Researcher: The target is a DUF6883 domain-containing protein from Alphaproteobacteria: MQLFGDKASISEAKLTEYILSTTHRIGANKARVFKSALGIGLAEVAVLRSALLDAARTQTPNFIRQDKFGQHYAIVLKLAYGTKSAFVRSLWVIRTGDDVAKFVSAFVVNDRRAGSEDKNHD

The starting nanobody, numbered sequentially along its chain, is: QVQLQESGGGLVQPGGSLRLSCAASGSISSYNQVGWYRQAPGKQREPVAISFSADFTMYAEPVKGRFTISRDNAQNKVYLQMNSLKPEDTAVYYCWLFDRSSKSESWGQGTQVTVSS

The predicted pose of the binder on its target:
Amino acid sequence: MQLFGDKASISEAKLTEYILSTTHRIGANKARVFKSALGIGLAEVAVLRSALLDAARTQTPNFIRQDKFGQHYAIVLKLAYGTKSAFVRSLWVIRTGDDVAKFVSAFVVNDRRAGSEDKNHD
Amino acid sequence: QVQLQESGGGLVQPGGSLRLSCAASGSISSYNQVGWYRQAPGKQREPVAISFSADFTMYAEPVKGRFTISRDNAQNKVYLQMNSLKPEDTAVYYCWLFDRSSKSESWGQGTQVTVSS
Repeated sequence: MQLFGDKASISEAKLTEYILSTTHRIGANKARVFKSALGIGLAEVAVLRSALLDAARTQTPNFIRQDKFGQHYAIVLKLAYGTKSAFVRSLWVIRTGDDVAKFVSAFVVNDRRAGSEDKNHD
Repeated sequence: QVQLQESGGGLVQPGGSLRLSCAASGSISSYNQVGWYRQAPGKQREPVAISFSADFTMYAEPVKGRFTISRDNAQNKVYLQMNSLKPEDTAVYYCWLFDRSSKSESWGQGTQVTVSS
């Protein structure tokens, strides 16, 4: 199996308290860009969650690195909402010993390849 | 903790195939995860294929569709079928096992694969 598929898992709190939270110390700038580029804020969390899970079912993850926490991957998806669209780079980890790809982070990028030099922020 | 010994490496022409075998010194049925890693000269060891569970296997992008990992618990072996080999597949290949319950891993000694005309 080359896709995360049903092995993808997203914590609701990760989306509401970090990715789309404008008050989060580290994530606030990313949240503002989601709102300006896509019109996606906390009220639209279900749209983002659905898009991330759909990407996990349909797109091949790109390996980034292995470290003591496990295998790290990225998926870049095109997200359309209303009249706006943007590319979103999503980061995932399969922890050593686990068989679940856990969502770590996401942010809007300029094109499919942007943000390839991300560091793990988890 | 089992001891692992790889075999089946060697010199092969581009487009050729090899089947790597990893023989364990004892039962591997308790090892939840199995994998193959490779290390080319001057590069970090990288995963090639990892079976995280019976229905969840990930391959490195350069080998997708060409390599297949499998295991035989009855014979205590793990395999890597390598087809359509390319010069960039040249590396030392390592077998890897992980037991989730004891949080222990085992590594093989490595087998050289060289793809050259």

Modeller: All structures and effects here are computed predictions about the binding interface, not measurements.

Researcher: Tell me plainly whether F56R/F98Y is predicted to help or harm binding.

Modeller: It harms predicted binding badly. In the parent sequence, F56 in CDR2 rests against the target's F4, K7, I94 and D99, and F98 in CDR3 against target T96 and G97. The variant has no reliable pose. Arginine may suit that partly greasy, lysine-flanked patch poorly, though either edit could be responsible.

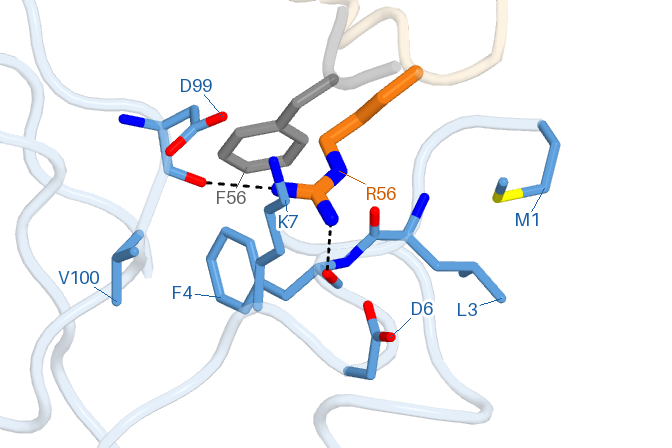
F56R near target F4, K7 and D99, with the old side chain gray, the new one orange and target residues blue. Throughout, dashed lines are the polar contacts of just the one model drawn; the text counts only contacts that most of the models share.

Researcher: Does F56I/F98Q render the binder less effective in the model?

Modeller: Yes, far less, and its placement becomes uncertain. Isoleucine keeps position 56 hydrophobic but lacks the ring's broad face. Glutamine also replaces the ring beside target T96, so the effects can't be separated.

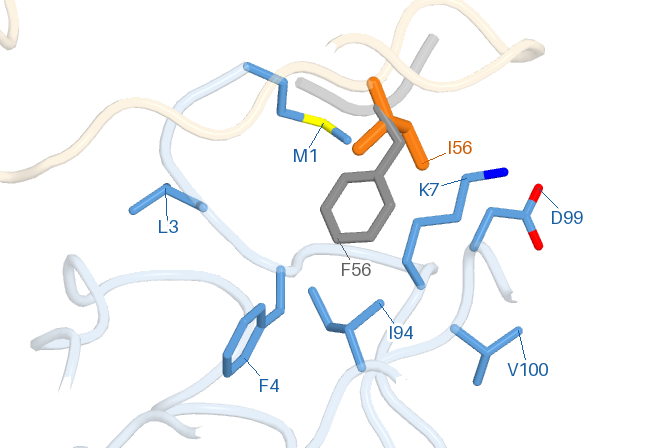
F56I, overlaid on the parent's pose, near target F4, K7 and I94.

Researcher: Would R100V be predicted to mature affinity?

Modeller: No, it sharply erodes predicted affinity. R100 in CDR3 hydrogen-bonds to the backbone of target G97, and with valine no dependable pose emerges. A short, nonpolar side chain cannot make that bond, which probably helps anchor the loop.

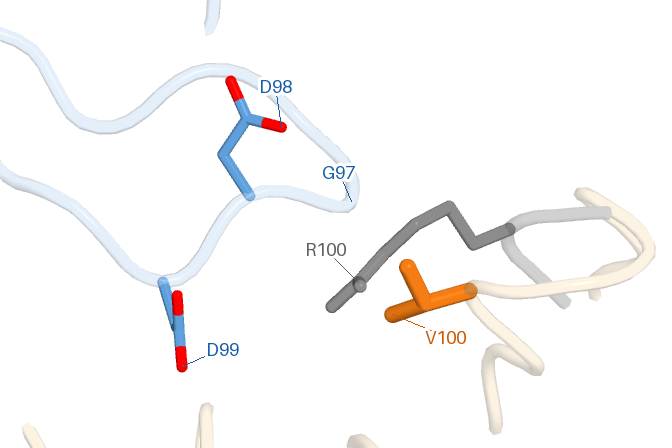
R100V beside target G97, D98 and D99.

Researcher: Relative to the parent sequence, is Y31F/F98T modelled as tighter or looser?

Modeller: Tighter, so it becomes the parent sequence. Position 31 in CDR1 has no stable target contact either way. The smaller T98 keeps contact with target T96 but leaves G97. The binder's E105 replaces its Y37 in hydrogen-bonding to target Q66, while binder D55 sits near the like-charged target D99. Threonine may fit this loop better, but neither edit earns sole credit.

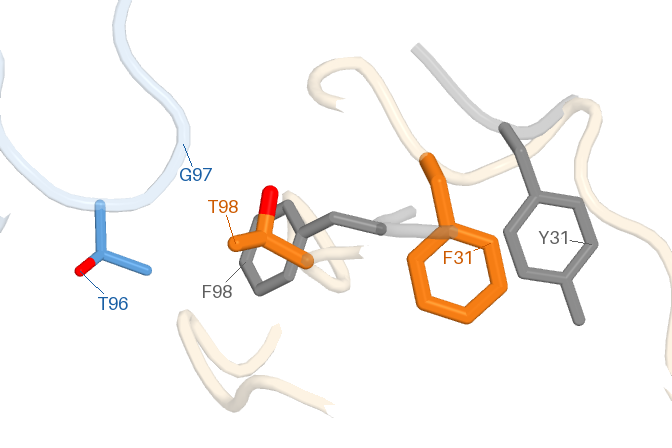
F98T and Y31F, with target T96 and G97.

Researcher: Should T98N be considered a predicted gain-of-binding variant?

Modeller: No, it loses predicted binding. Threonine sits against target T96, whereas asparagine only grazes T96 and G97, although binder Y37 recovers its bond to Q66. Threonine's branched shape and methyl group probably pack better here.

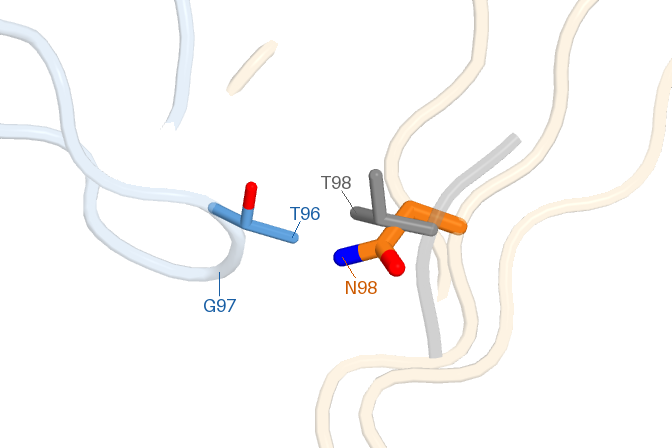
T98N beside target T96 and G97.

Researcher: Would F52L/S53A/F56L be expected to raise or lower binding?

Modeller: Lower it greatly, most likely. In CDR2, F52 lies against target Q71, I94 and D99, and S53 hydrogen-bonds to D99. The variant removes that hydroxyl and both rings flanking I94, and finds no convincing pose. Hydrophobic character alone seems insufficient for this loop.

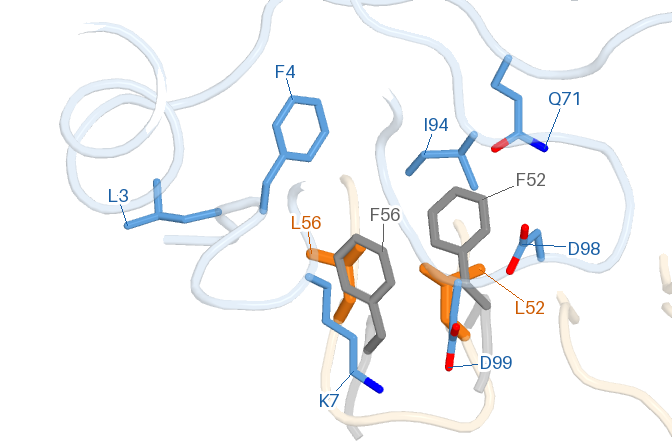
F56L and F52L near target F4, Q71, I94 and D99.

Researcher: Does F52I/S104G help or harm modelled binding?

Modeller: It harms it severely, leaving no trustworthy pose. S104 in CDR3 has no lasting target contact, so I suspect the loss of F52's ring against Q71, I94 and D99. Glycine could also loosen CDR3, however.

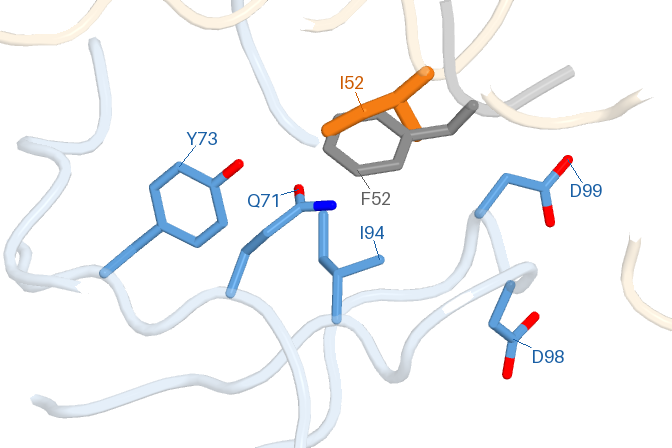
F52I near target Q71, I94 and D99.

Researcher: Is S53K/D55E/F56M predicted to make the binder less effective?

Modeller: Yes, much less, with no settled pose. The parent's D55 in CDR2 forms a salt bridge with target K7. Glutamate keeps the charge but lengthens the reach, lysine may crowd serine's place beside D99, and methionine replaces a flat ring with a flexible chain. Any could contribute.

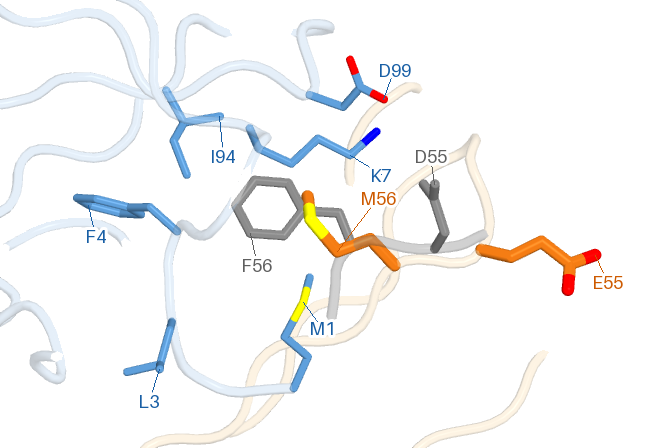
F56M and D55E, overlaid on the parent's pose, near target F4, K7 and D99.

Researcher: Would I50E/S53D/F56I count as affinity-maturing in the predictions?

Modeller: No, predicted affinity falls steeply and the pose is unresolved. Binder I50 in CDR2 normally rests on target Q71. The edits put a charge there, add an acid where serine bonds to the acidic D99, and remove the ring at 56. Repulsion and lost packing are both plausible.

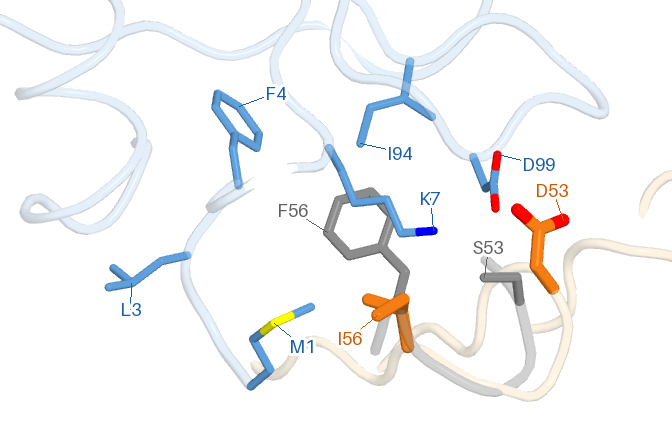
F56I and S53D, overlaid on the parent's pose, near target K7, I94 and D99.

Researcher: Is Q33H/M58F/S104N a tighter or a looser binder in the model?

Modeller: Looser. Q33 in CDR1 hydrogen-bonds to the target backbone at R95, G97 and D98. Histidine keeps only the D98 bond, though it lies against T96 and G97. M58 in CDR2 touches target Q2, F4, P61 and Y73, while phenylalanine retains only Y73. Position 104 still has no steady contact. The flexible originals may follow this surface better than rings do.

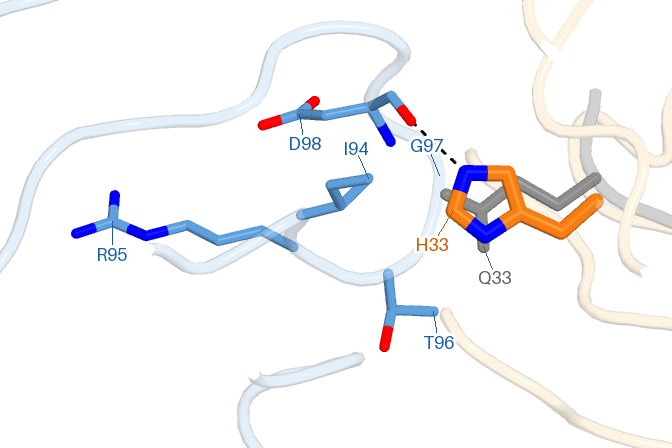
Q33H beside target R95, T96, G97 and D98.

Researcher: Is I50N/S53N/E105I predicted to gain binding?

Modeller: No, it loses a great deal of predicted binding. N50 still meets target Q71, and N53 bonds to D99 but loses serine's close packing. In CDR3, I105 trades the bond to target Q66 for contact with T96. Binder Y37 picks up Q66, and D55 moves clear of D99. These modest shifts don't readily explain so large a drop.

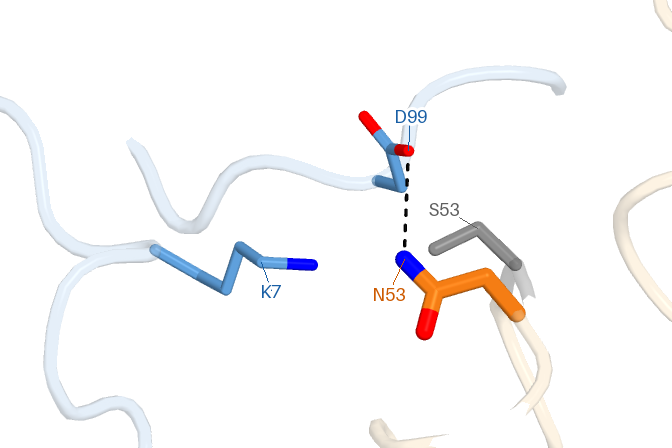
S53N near target K7 and D99.

Researcher: Would you expect S101A to raise or lower binding?

Modeller: Raise it, most likely, and it joins the parent sequence. Neither serine nor alanine at this CDR3 position contacts the target consistently, so the contacts don't explain the gain. An effect on loop shape is possible.

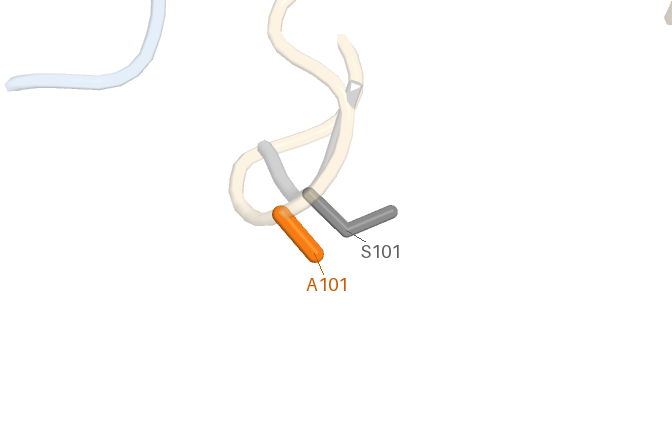
S101A, with no target residue close enough to be drawn.

Researcher: Tell me whether F52V/S53V/D55G helps or harms predicted binding.

Modeller: It harms it heavily, and no credible pose remains. CDR2 gives up the ring against target I94, the hydroxyl bonding to D99 and the salt bridge to K7. Removing D55's like charge near D99 apparently cannot compensate.

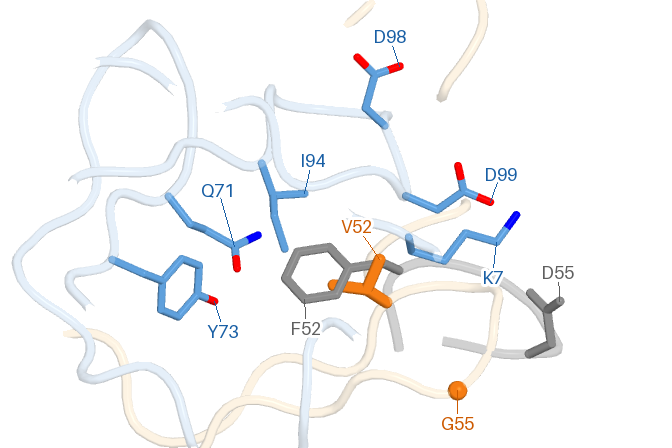
F52V and D55G near target K7, Q71, I94 and D99.

Researcher: Does T57I/S104T/E105S leave the binder less effective, as modelled?

Modeller: No, more effective, and this becomes the parent sequence. Position 57 in CDR2, previously without a steady contact, now hydrogen-bonds to target Q2 through its backbone, so isoleucine may act by positioning the chain. T104 now brushes target T96. S105 gives up the Q66 bond and only skims Q66 and T96, while binder W96 settles against target Q71. The gain belongs to the combination.

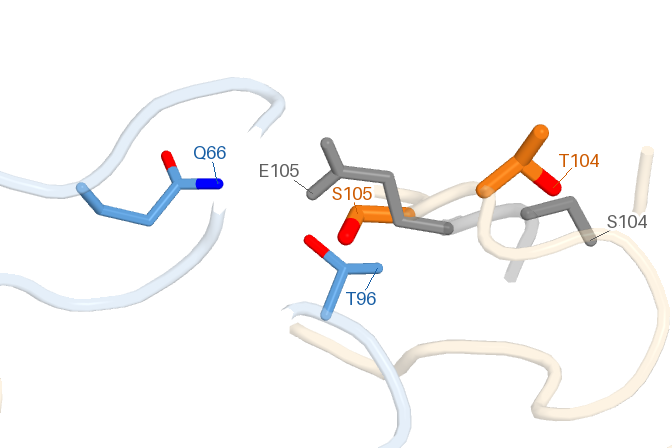
E105S and S104T near target Q66 and T96.

Researcher: Would Y59F be expected to mature affinity?

Modeller: No, predicted affinity stays about flat, so the parent sequence keeps Y59. This CDR2 tyrosine lightly touches target M1 and Q2, and phenylalanine grazes only M1. The hydroxyl seems to matter little.

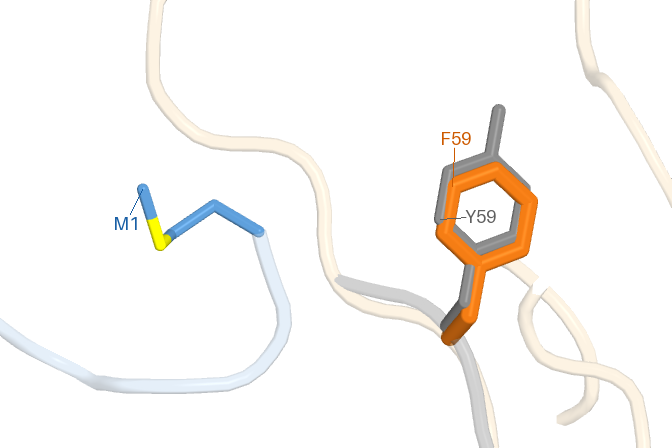
Y59F beside target M1.

Researcher: Is I50E/S53N/I57L predicted to be tighter or looser?

Modeller: Far looser, without a reliable pose. In the parent, I50 skims target Q71 and Y73, S53 bonds to D99, and I57's backbone bonds to Q2. A charge at 50 or extra bulk at 53 may disturb the fit. Leucine keeps the backbone groups but could shift them.

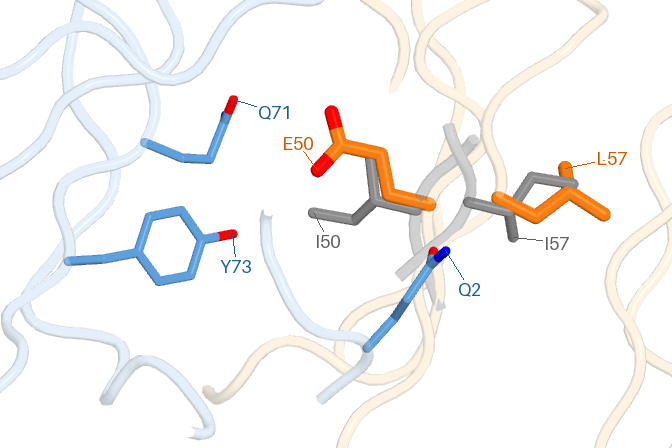
I50E and I57L, overlaid on the parent's pose, near target Q2, Q71 and Y73.

Researcher: Should F52Y/Y59H be considered a gain-of-binding variant in the model?

Modeller: No, the predicted loss is large. Y52 keeps phenylalanine's packing and adds hydrogen bonds to target Q71 and Y73, while H59 only brushes Q2. But in CDR1, N32 loses its backbone bond and packing with target G97, and Q33 loses its bond to R95's backbone. Accommodating the hydroxyl may pull CDR1 away, though Y59H could contribute.

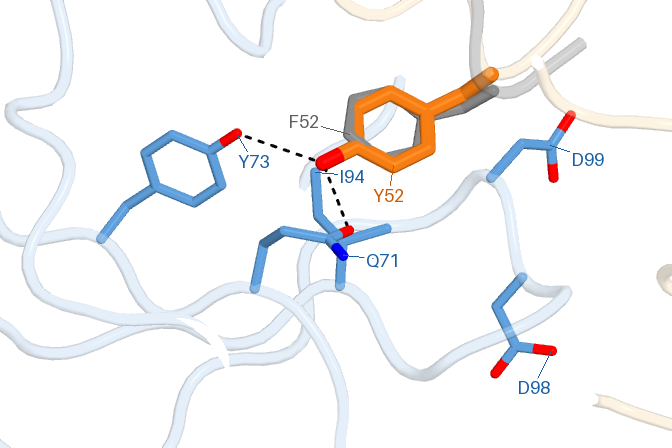
F52Y near target Q71, Y73, I94 and D99.

Researcher: Which design is best overall?

Modeller: The one carrying Y31F/T57I/F98T/S101A/S104T/E105S. Its predicted binding is far better than the starting design's, with moderate confidence in the interface.

Its sequence is: QVQLQESGGGLVQPGGSLRLSCAASGSISSFNQVGWYRQAPGKQREPVAISFSADFIMYAEPVKGRFTISRDNAQNKVYLQMNSLKPEDTAVYYCWLTDRASKTSSWGQGTQVTVSS

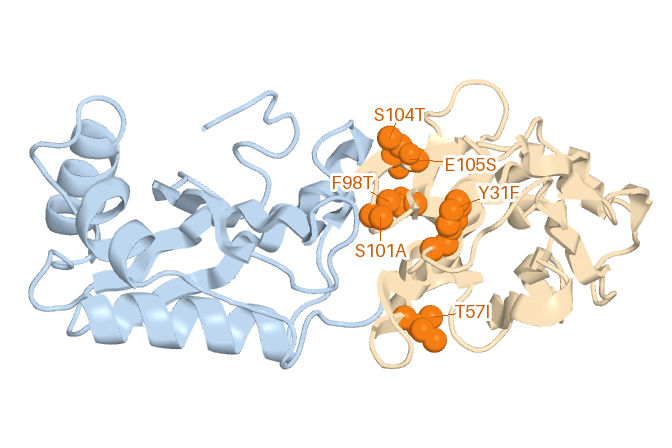
The final complex, with the target pale blue, the binder pale orange and side chains differing from the start as orange spheres.

Researcher: What does this target want from a binder?

Modeller: The predictions favor phenylalanines at binder positions 52 and 56, flanking target I94 and D99, with a small hydrogen-bonding serine at 53 and an acid at 55 facing K7. Every candidate changing these fares much worse, though always with several edits together.

The target backbone from R95 to D98 calls for polar partners: binder N32, Q33 and especially R100. Threonine at 98 suits target T96 better than asparagine does. Flexible M58 covers target F4 and Y73, and I57's backbone meets Q2. Binder W96 rests on target Q71, while framework Y37 meets Q66 and Q71, and P47 meets F63.

The predictions argue against replacing the CDR2 rings with aliphatic chains, putting acids at 50 or 53, or making 100 short and nonpolar. They also discourage adding hydrogen bonds in CDR2 at the expense of CDR1's hold on the target backbone.